Mutating a nanobody against an EF-hand domain-containing protein

The target was an EF-hand domain-containing protein from Flavobacteriaceae: MNNPKAQKLIAKILDELNQVGIIANTLVADLKELRPFAVEEKRPVVAKALRLAYEHIEETFTFDIPIPEEEPIEVSEEDELEEETMEASETESEFDADQSMIYFINLIKDSDNKLNIEEIREYNEALQNYEF

The starting nanobody, numbered sequentially like the target, was: QVQLQESGGGSVQPGGSLTLSCAASGYISNTYLEGWFRQAPGKENEGVAAIKRSNGVTTYADSVKGRFTISRDNAKDTVYLRMNSLKPEDTAIYYCASIVSVTGRRGLKRYWGQGTQVTVSS

This is the structural model for those sequences.
């Protein structure tokens, strides 16, 4: 996103996320304010992502979408056979909605980057398939 | 692992007040968010109010701001929804939810109470 007003709004969103995490009311309002800039810049993937994100946050009060994975899950064949229902546990990490939201906004911040657009498409797919 | 028991629902006239309670038991150390959701007849489930466990920050649906207050009693592991100036549009089944981070899970896990009916009619 290249518009200076959009950049200022993105910086505000990131500062709040880093300091206190997701505040659903404020974040929804800011994402709704940001989306028209994506439309004006002719960025349909970004505009869709912003809408899907604030609709998701309105429904859930959070952002329950994992950061997209670029590499295969590091799970051996014996682990897969023994713990097929536990495939996501191999990293020993906890899902962090605040960090996923920060990652999402950083992709949008640099929306001229083609790799970022591909990850935004992955977010869009996950948001569209999300079951509350 | 988490069990939620709601209480405090009922019928009131418009302008009335109710307080809902949600007592949590079981393993709650990884709770990210606690809150209230509601489902009105013929409508989808919607968020009403939530309180973040880490810092106590509260969030409200626009339709209830200034009328509803969420709070938490940490000693009792109980979340409250104080509902003032109730309107017929507030009629719904209200569900308590506890939203938990689980080690190794990609995403959050939601635990729901059984629901409590709130009816606002003249």
């Amino acid at each position: 996103m290249n518009n200076p007003k959009a950049q200022k709004l993105i910086a505000k969103i990131l500062d709040e996320l880093n300091q206190v995490g997701i505040i659903a009311n404020t974040l929804v309002a800011d994402l709704k304010e940001l989306r028209p800039f994506a439309v004006e810049e002719k960025r349909p993937v970004v505009a869709k992502a912003l809408r899907l994100a604030y609709e998701h946050i309105e429904e859930t009060f959070t952002f329950d979408i994992p950061i997209p994975e670029e590499e295969p899950i590091e799970v051996s064949e014996e682990d897969e056979l023994e713990e097929e229902t536990m495939e996501a546990s191999e990293t020993e990490s906890e899902f962090d909605a605040d960090q996923s939201m920060i990652y999402f906004i950083n992709l949008i911040k640099d929306s001229d980057n083609k790799l970022n657009i591909e990850e935004i498409r992955e977010y869009n797919e996950a948001l569209q398939n999300y079951e509350f | 692992q988490v069990q939620l028991q709601e209480s405090g629902g009922g019928s009131v006239q418009p302008g009335g007040s109710l307080t809902l309670s949600c007592a949590a038991s079981g393993y709650i150390s990884n709770t990210y968010l606690e809150g209230w959701f509601r489902q009105a007849p013929g409508k989808e489930n919607e968020g009403v109010a939530a309180i973040k466990r880490s810092n106590g920050v509260t969030t409200y649906a626009d339709s209830v701001k200034g009328r509803f207050t969420i709070s938490r009693d940490n000693a009792k592991d109980t979340v409250y929804l104080r509902m003032n100036s109730l309107k017929p549009e507030d009629t719904a089944i209200y569900y308590c939810a506890s939203i938990v981070s689980v080690t190794g899970r990609r995403g959050l896990k939601r635990y729901w109470g059984q629901g409590t009916q709130v009816t606002v009619s003249s």

All structures and binding changes described here were predicted by computation, not observed in an experiment.

Step 1. The mutation R110W replaced a CDR3 arginine that formed a salt bridge with target D64, hydrogen-bonded to target Y130 and the E131 backbone, and lay against target F132. In silico, it lowered affinity sharply, and the starting design was kept. The variant could not be placed reliably on the target, perhaps because a bulky indole could not reproduce those polar contacts.

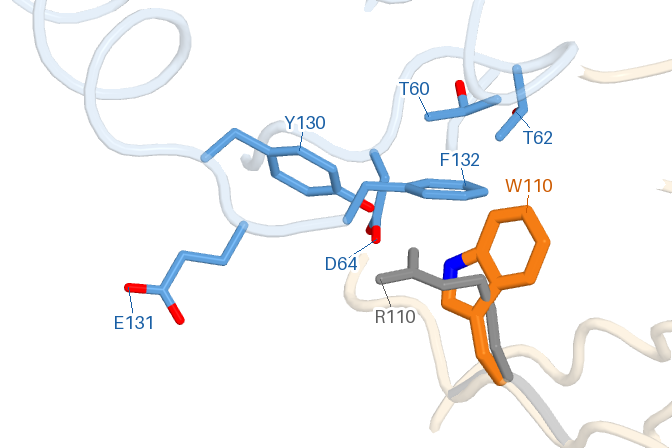
R110W laid onto the earlier design's pose, with the old side chain in gray, the new one in orange and target residues, including D64, Y130 and F132, in blue. Throughout, dashed lines are the polar contacts of just the one model drawn; the discussion ignores those that don't recur across predictions.

Step 2. K52R and V57I were made together in CDR2, where K52 bonded to the target's V20 backbone and paired with its D98, and V57 touched its I23. In silico, affinity improved over the starting design, and both mutations were carried forward. R52 kept the salt bridge but not the backbone bond, and I57 stayed on target I23. Binder Y32 settled against target T62 and lost its hydrogen bond to D98. The larger isoleucine may have covered I23 better, but neither mutation could be credited alone.

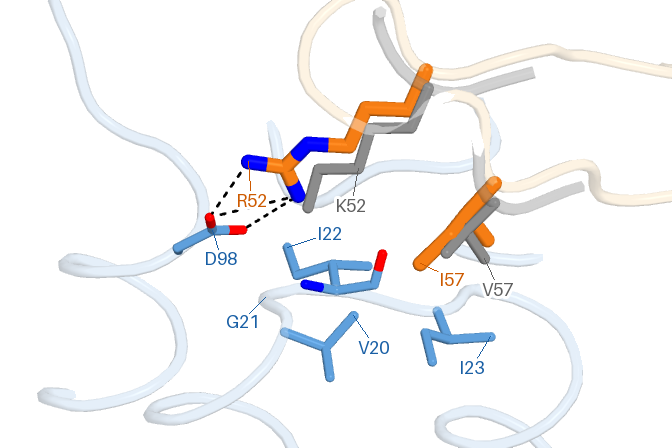
K52R and V57I with target V20, I23 and D98.

Step 3. R110W was made on this new background, where the arginine still engaged target D64, Y130, E131 and F132. When the binder carried it, predicted affinity fell steeply, and the mutation was dropped. No dependable binding mode emerged, suggesting that the CDR2 changes had not relaxed the demands on this position.

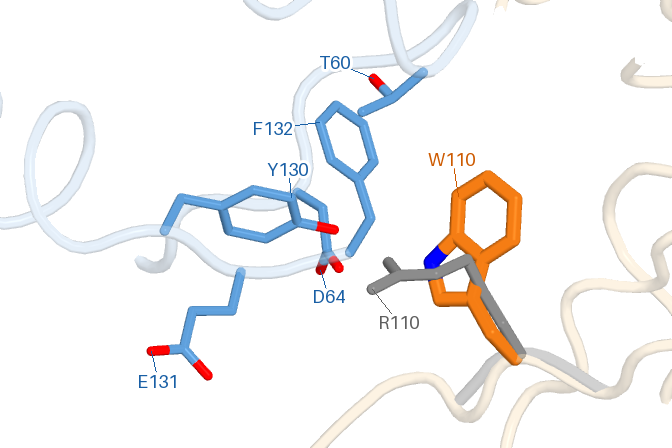
R110W laid onto the earlier pose, near target D64, Y130, E131 and F132.

Step 4. R110F put a smaller aromatic ring in place of the same arginine, beside target D64, Y130 and F132. The variant was predicted to perform far worse than the best design so far and was discarded. Its placement was uncertain. Any stacking with the target's rings apparently could not make up for losing the bonds to D64 and Y130.

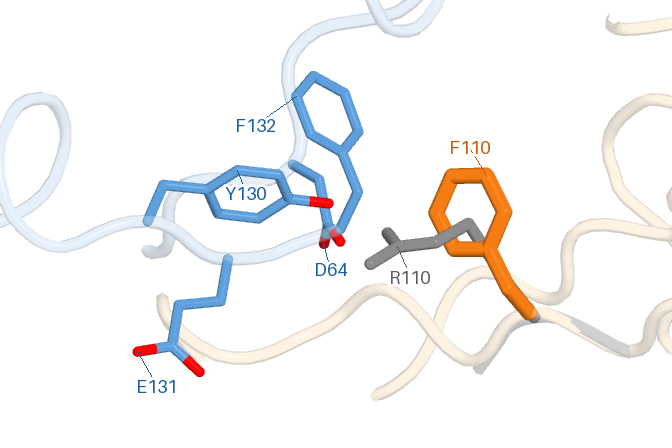
R110F laid onto the earlier pose, near target D64, Y130 and F132.

Step 5. T59Y changed a CDR2 threonine resting on target A24, N25 and F61, while R110I replaced the binder's partner for target D64 and Y130. All told, the variant was computed to bind much more weakly, and neither mutation was kept. The modelled complex was unreliable. Losing the polar tip of binder residue 110 could have been enough, so the effect of T59Y remained unknown.

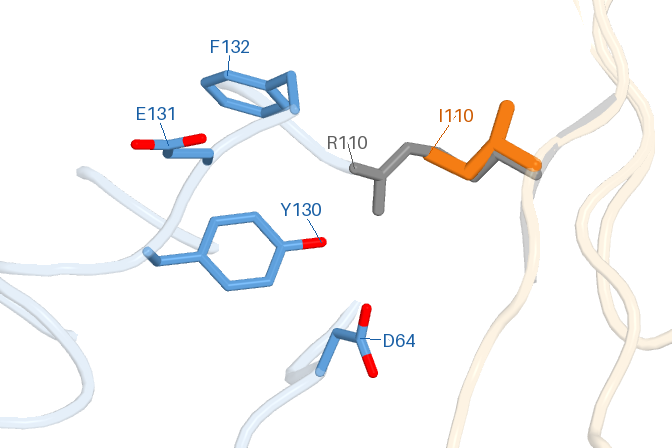
R110I laid onto the earlier pose, near target D64, Y130 and F132.

Step 6. R110E reversed the charge of the binder residue paired with target D64. Predicted affinity, with the best design so far as reference, decreased greatly, so arginine stayed. No trustworthy structure resulted, but a carboxylate facing D64 would probably be repelled and would have no hydrogen to donate to it.

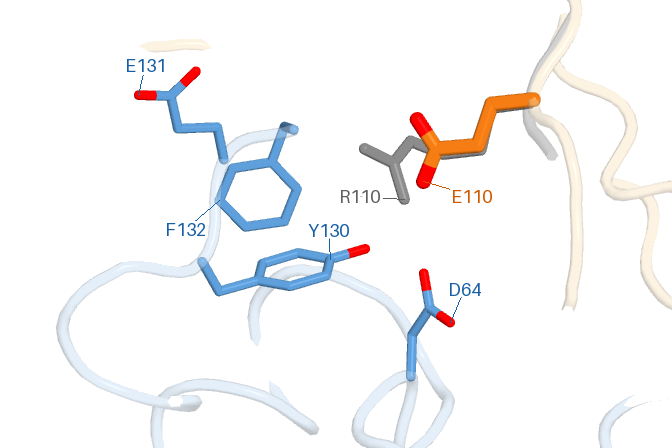
R110E laid onto the earlier pose, near target D64, Y130 and E131.

Step 7. R52L exchanged the CDR2 arginine that formed a salt bridge with target D98 for leucine. In silico, this lowered affinity substantially, and it was not retained. The binder found no convincing position on the target. Leucine presumably gave up a polar contact without reaching anything that could replace it.

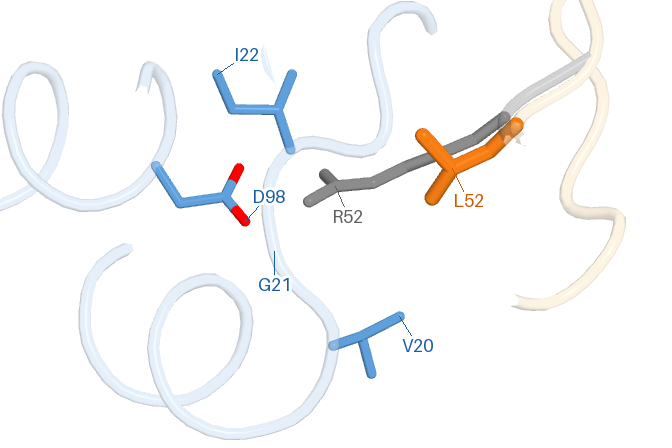
R52L laid onto the earlier pose, near target V20, I22 and D98.

Step 8. G107Y added a large side chain to a CDR3 glycine that only grazed target D64 and F95. In silico, affinity declined relative to the best design so far, and glycine remained. The tyrosine lay against target D64, P66 and Y130, so the added contacts did not explain the loss. One possibility is that the rigid ring crowded D64 or screened its charge from water.

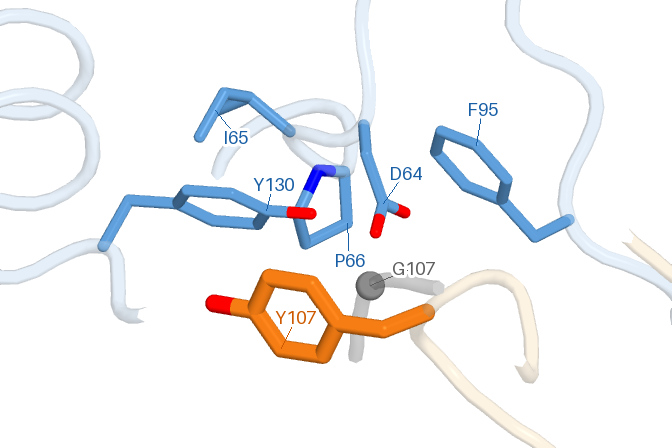
G107Y with target D64, P66, F95 and Y130.

Step 9. G107Q put a flexible, polar side chain on the same glycine, at the edge of target D64 and F95. With this mutation, predicted affinity held about steady, and the design was left unchanged. Glutamine merely brushed target D64, F95 and Y130, probably bending enough to avoid crowding while contributing little.

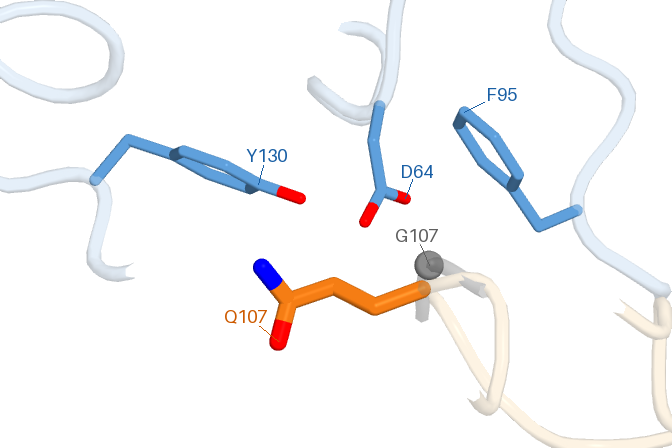
G107Q with target D64, F95 and Y130.

Step 10. R110K substituted lysine for the arginine contacting target D64, Y130, F132 and the E131 backbone. Against the target, the variant was predicted to perform better, and it became the best design so far. Lysine preserved the salt bridge to D64, the hydrogen bond to Y130 and the contact with F132, but gave up the bond to E131. Binder I99 now also met target F132. A slimmer cation may have let the surfaces fit more closely while keeping the important polar bonds.

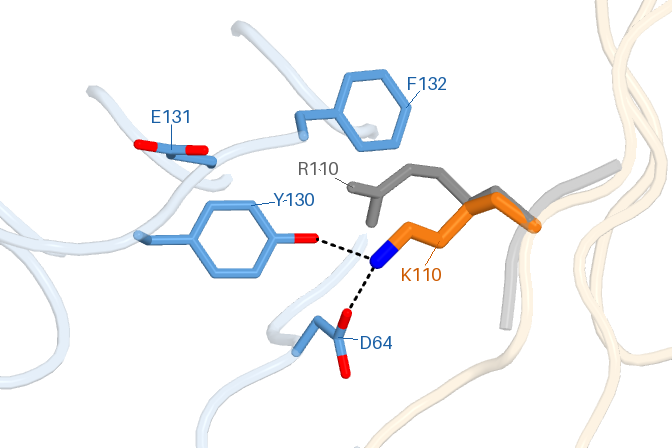
R110K with target D64, Y130, E131 and F132.

Step 11. R52Y placed tyrosine where the CDR2 arginine paired with target D98. All told, the variant was computed to bind more strongly, and the mutation was carried forward. Y52 lay across target I22 and I23 and hydrogen-bonded to the backbones of target A24 and F61. Binder T59 also traded simple contact with target N25 for hydrogen bonds to its backbone and side chain. The salt bridge thus seemed replaceable, given a ring to cover the nonpolar loop residues and a hydroxyl able to reach the backbone.

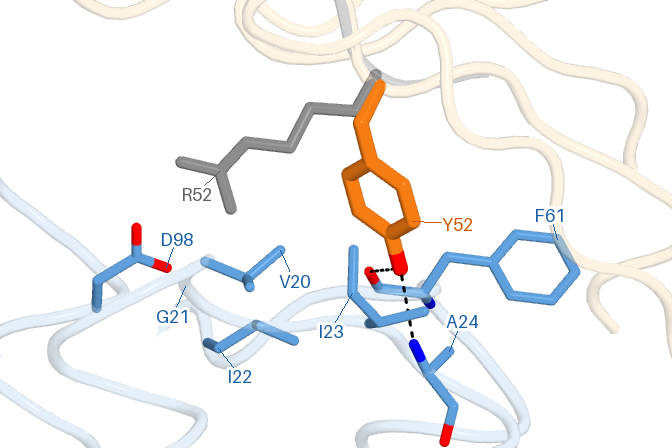
R52Y with target I22, I23, A24, F61 and D98.

Step 12. L33R replaced a CDR1 leucine that sat against target F61. Relative to the best design so far, predicted affinity decreased sharply, and leucine was kept. The complex could not be modelled with confidence. A long, charged side chain would probably be costly to bury in this hydrophobic spot.

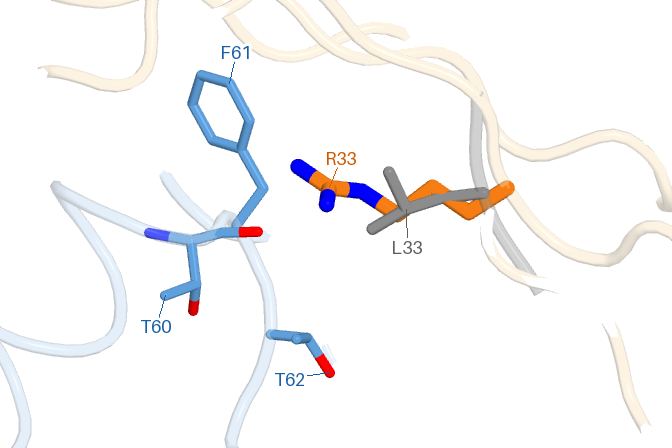
L33R laid onto the earlier pose, near target T60, F61 and T62.

Step 13. Y52V substituted valine for the tyrosine that covered target I22 and I23 and bonded to the A24 and F61 backbones. In silico, it lowered affinity greatly, so tyrosine stayed. No reliable arrangement was found. Like leucine before it, valine lacked the reach and polar end shared by lysine, arginine and tyrosine, suggesting that hydrophobicity alone was insufficient here.

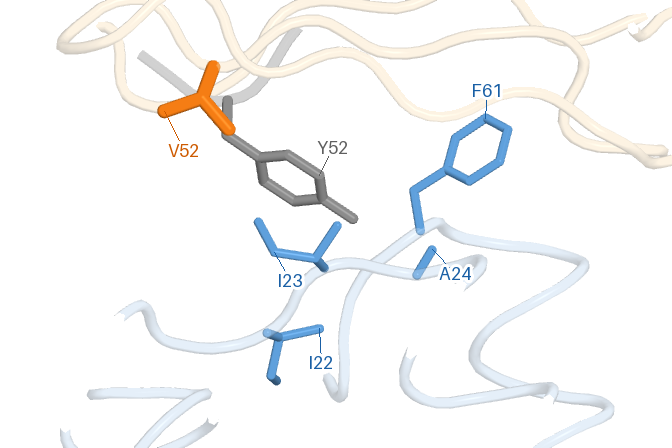
Y52V laid onto the earlier pose, near target I22, I23, A24 and F61.

Step 14. S101A removed the hydroxyl from a CDR3 serine resting on target E94. In silico, affinity was on par with the best design so far, and the mutation was not adopted. Alanine made the same contact, which implied that the hydroxyl added little in this design.

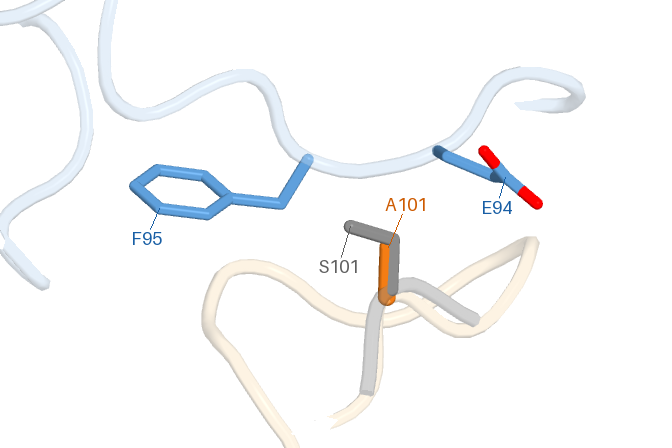
S101A with target E94 and F95.

Step 15. L33Y and N55Y introduced tyrosines at the CDR1 leucine touching target F61 and at a CDR2 asparagine that only skimmed target V20 and I23. When the binder carried both, predicted affinity fell steeply, and the pair was dropped. The binding mode was uncertain. Crowding at F61 would fit the result for L33R, but the two mutations could not be separated.

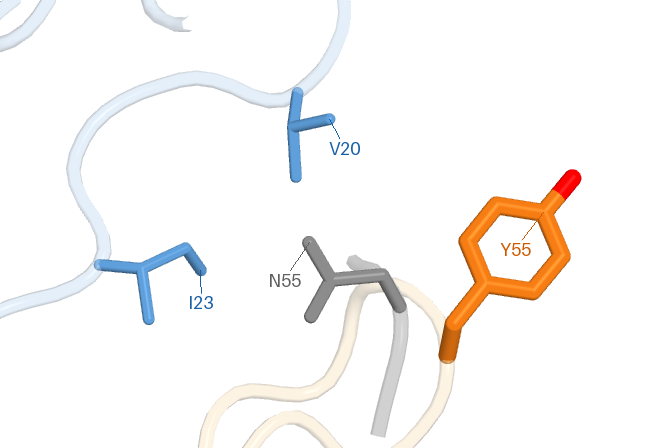
N55Y laid onto the earlier pose, near target V20 and I23.

Step 16. A50P and L108S came together. In CDR2, A50 touched target F61, while in CDR3, L108 nestled against target T62, D64 and F95 and bonded to D64 through its own backbone. The variant was predicted to perform far worse than the best design so far and was set aside. It gave no credible complex. Proline might have distorted the strand, serine might have left a hydrophobic gap, or both.

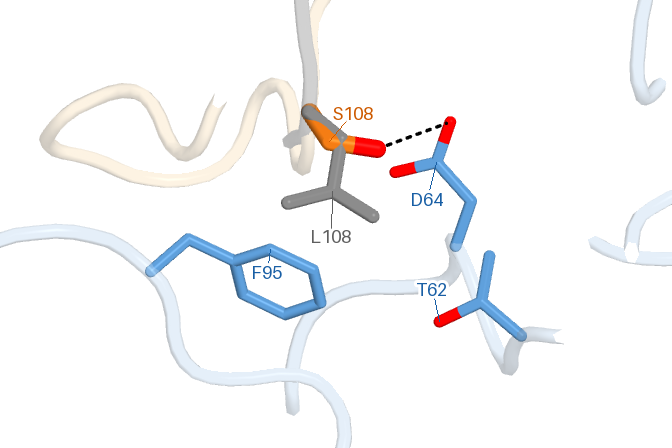
L108S with target T62, D64 and F95.

Step 17. A50M lengthened the binder alanine next to target F61. All told, the variant was computed to bind much more weakly, and alanine remained. Methionine still touched F61, but binder F37 lost contact with that ring, and binder T59 lost its contact with target A24 and its bond to the N25 backbone. The extra bulk probably wedged the neighboring surfaces apart.

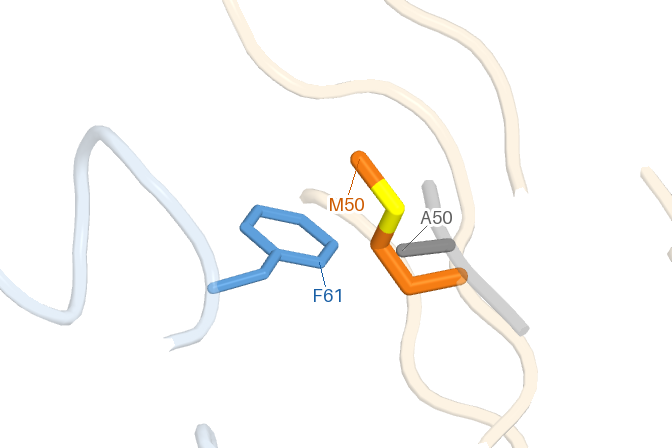
A50M with target F61.

Step 18. T103P and K110H altered CDR3, where T103 touched target E92 and K110 engaged target D64, Y130 and F132. Predicted affinity was roughly maintained relative to the best design so far, and neither mutation was adopted. P103 touched target E94 instead, while H110 hydrogen-bonded to D64 and Y130 and stayed against F132. Hydrogen bonding may therefore have stood in for the salt bridge, although the mutations could have offset each other.

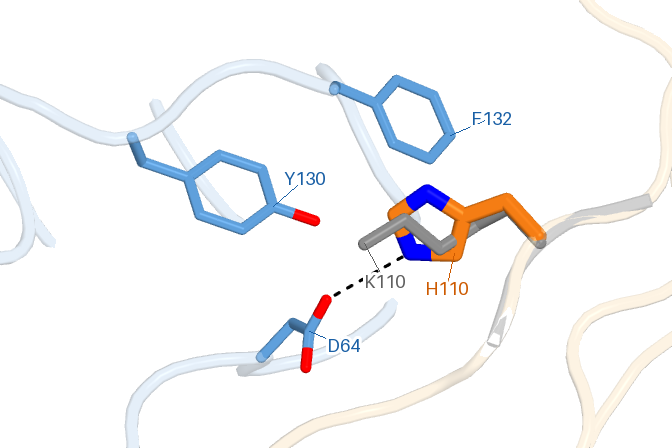
K110H with target D64, Y130 and F132.

The best design overall came from step 11, carried K52Y, V57I and R110K, and was predicted to bind far better than the starting nanobody: QVQLQESGGGSVQPGGSLTLSCAASGYISNTYLEGWFRQAPGKENEGVAAIYRSNGITTYADSVKGRFTISRDNAKDTVYLRMNSLKPEDTAIYYCASIVSVTGRRGLKKYWGQGTQVTVSS

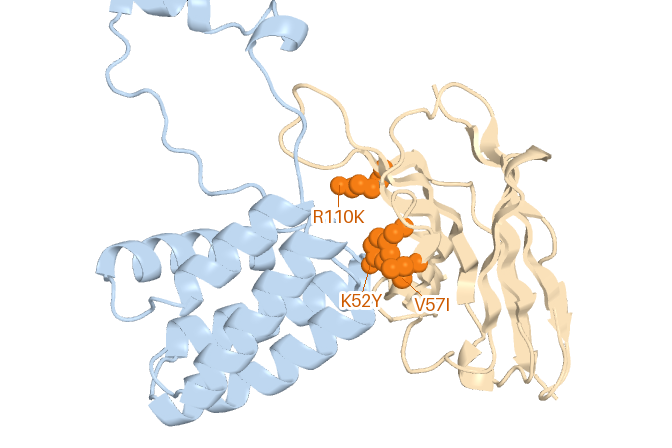
The whole final complex, with the target in pale blue, the binder in pale orange and the side chains that differ from the start as orange spheres.

For this target, the predictions favored a hydrogen-bond donor at binder position 110, facing target D64 and Y130 and lying against F132. Lysine did better than arginine, and histidine was tolerated alongside T103P. At binder position 52, they favored a long side chain with a polar end, especially tyrosine, which covered target I22 and I23 while bonding to backbone. Binder I57 was compatible with that patch, though its own contribution was never isolated.

The predictions also favored preserving the close fit of binder L33, F37, A50 and T59 around target F61, with a small residue at 50 and leucine at 33. Binder positions 101 and 107 accepted alanine and glutamine, respectively, without gain. The changes to avoid, in these predictions, were hydrophobic or acidic residues at 110, purely aliphatic ones at 52, a bulky ring at 107, and added charge or bulk beside target F61.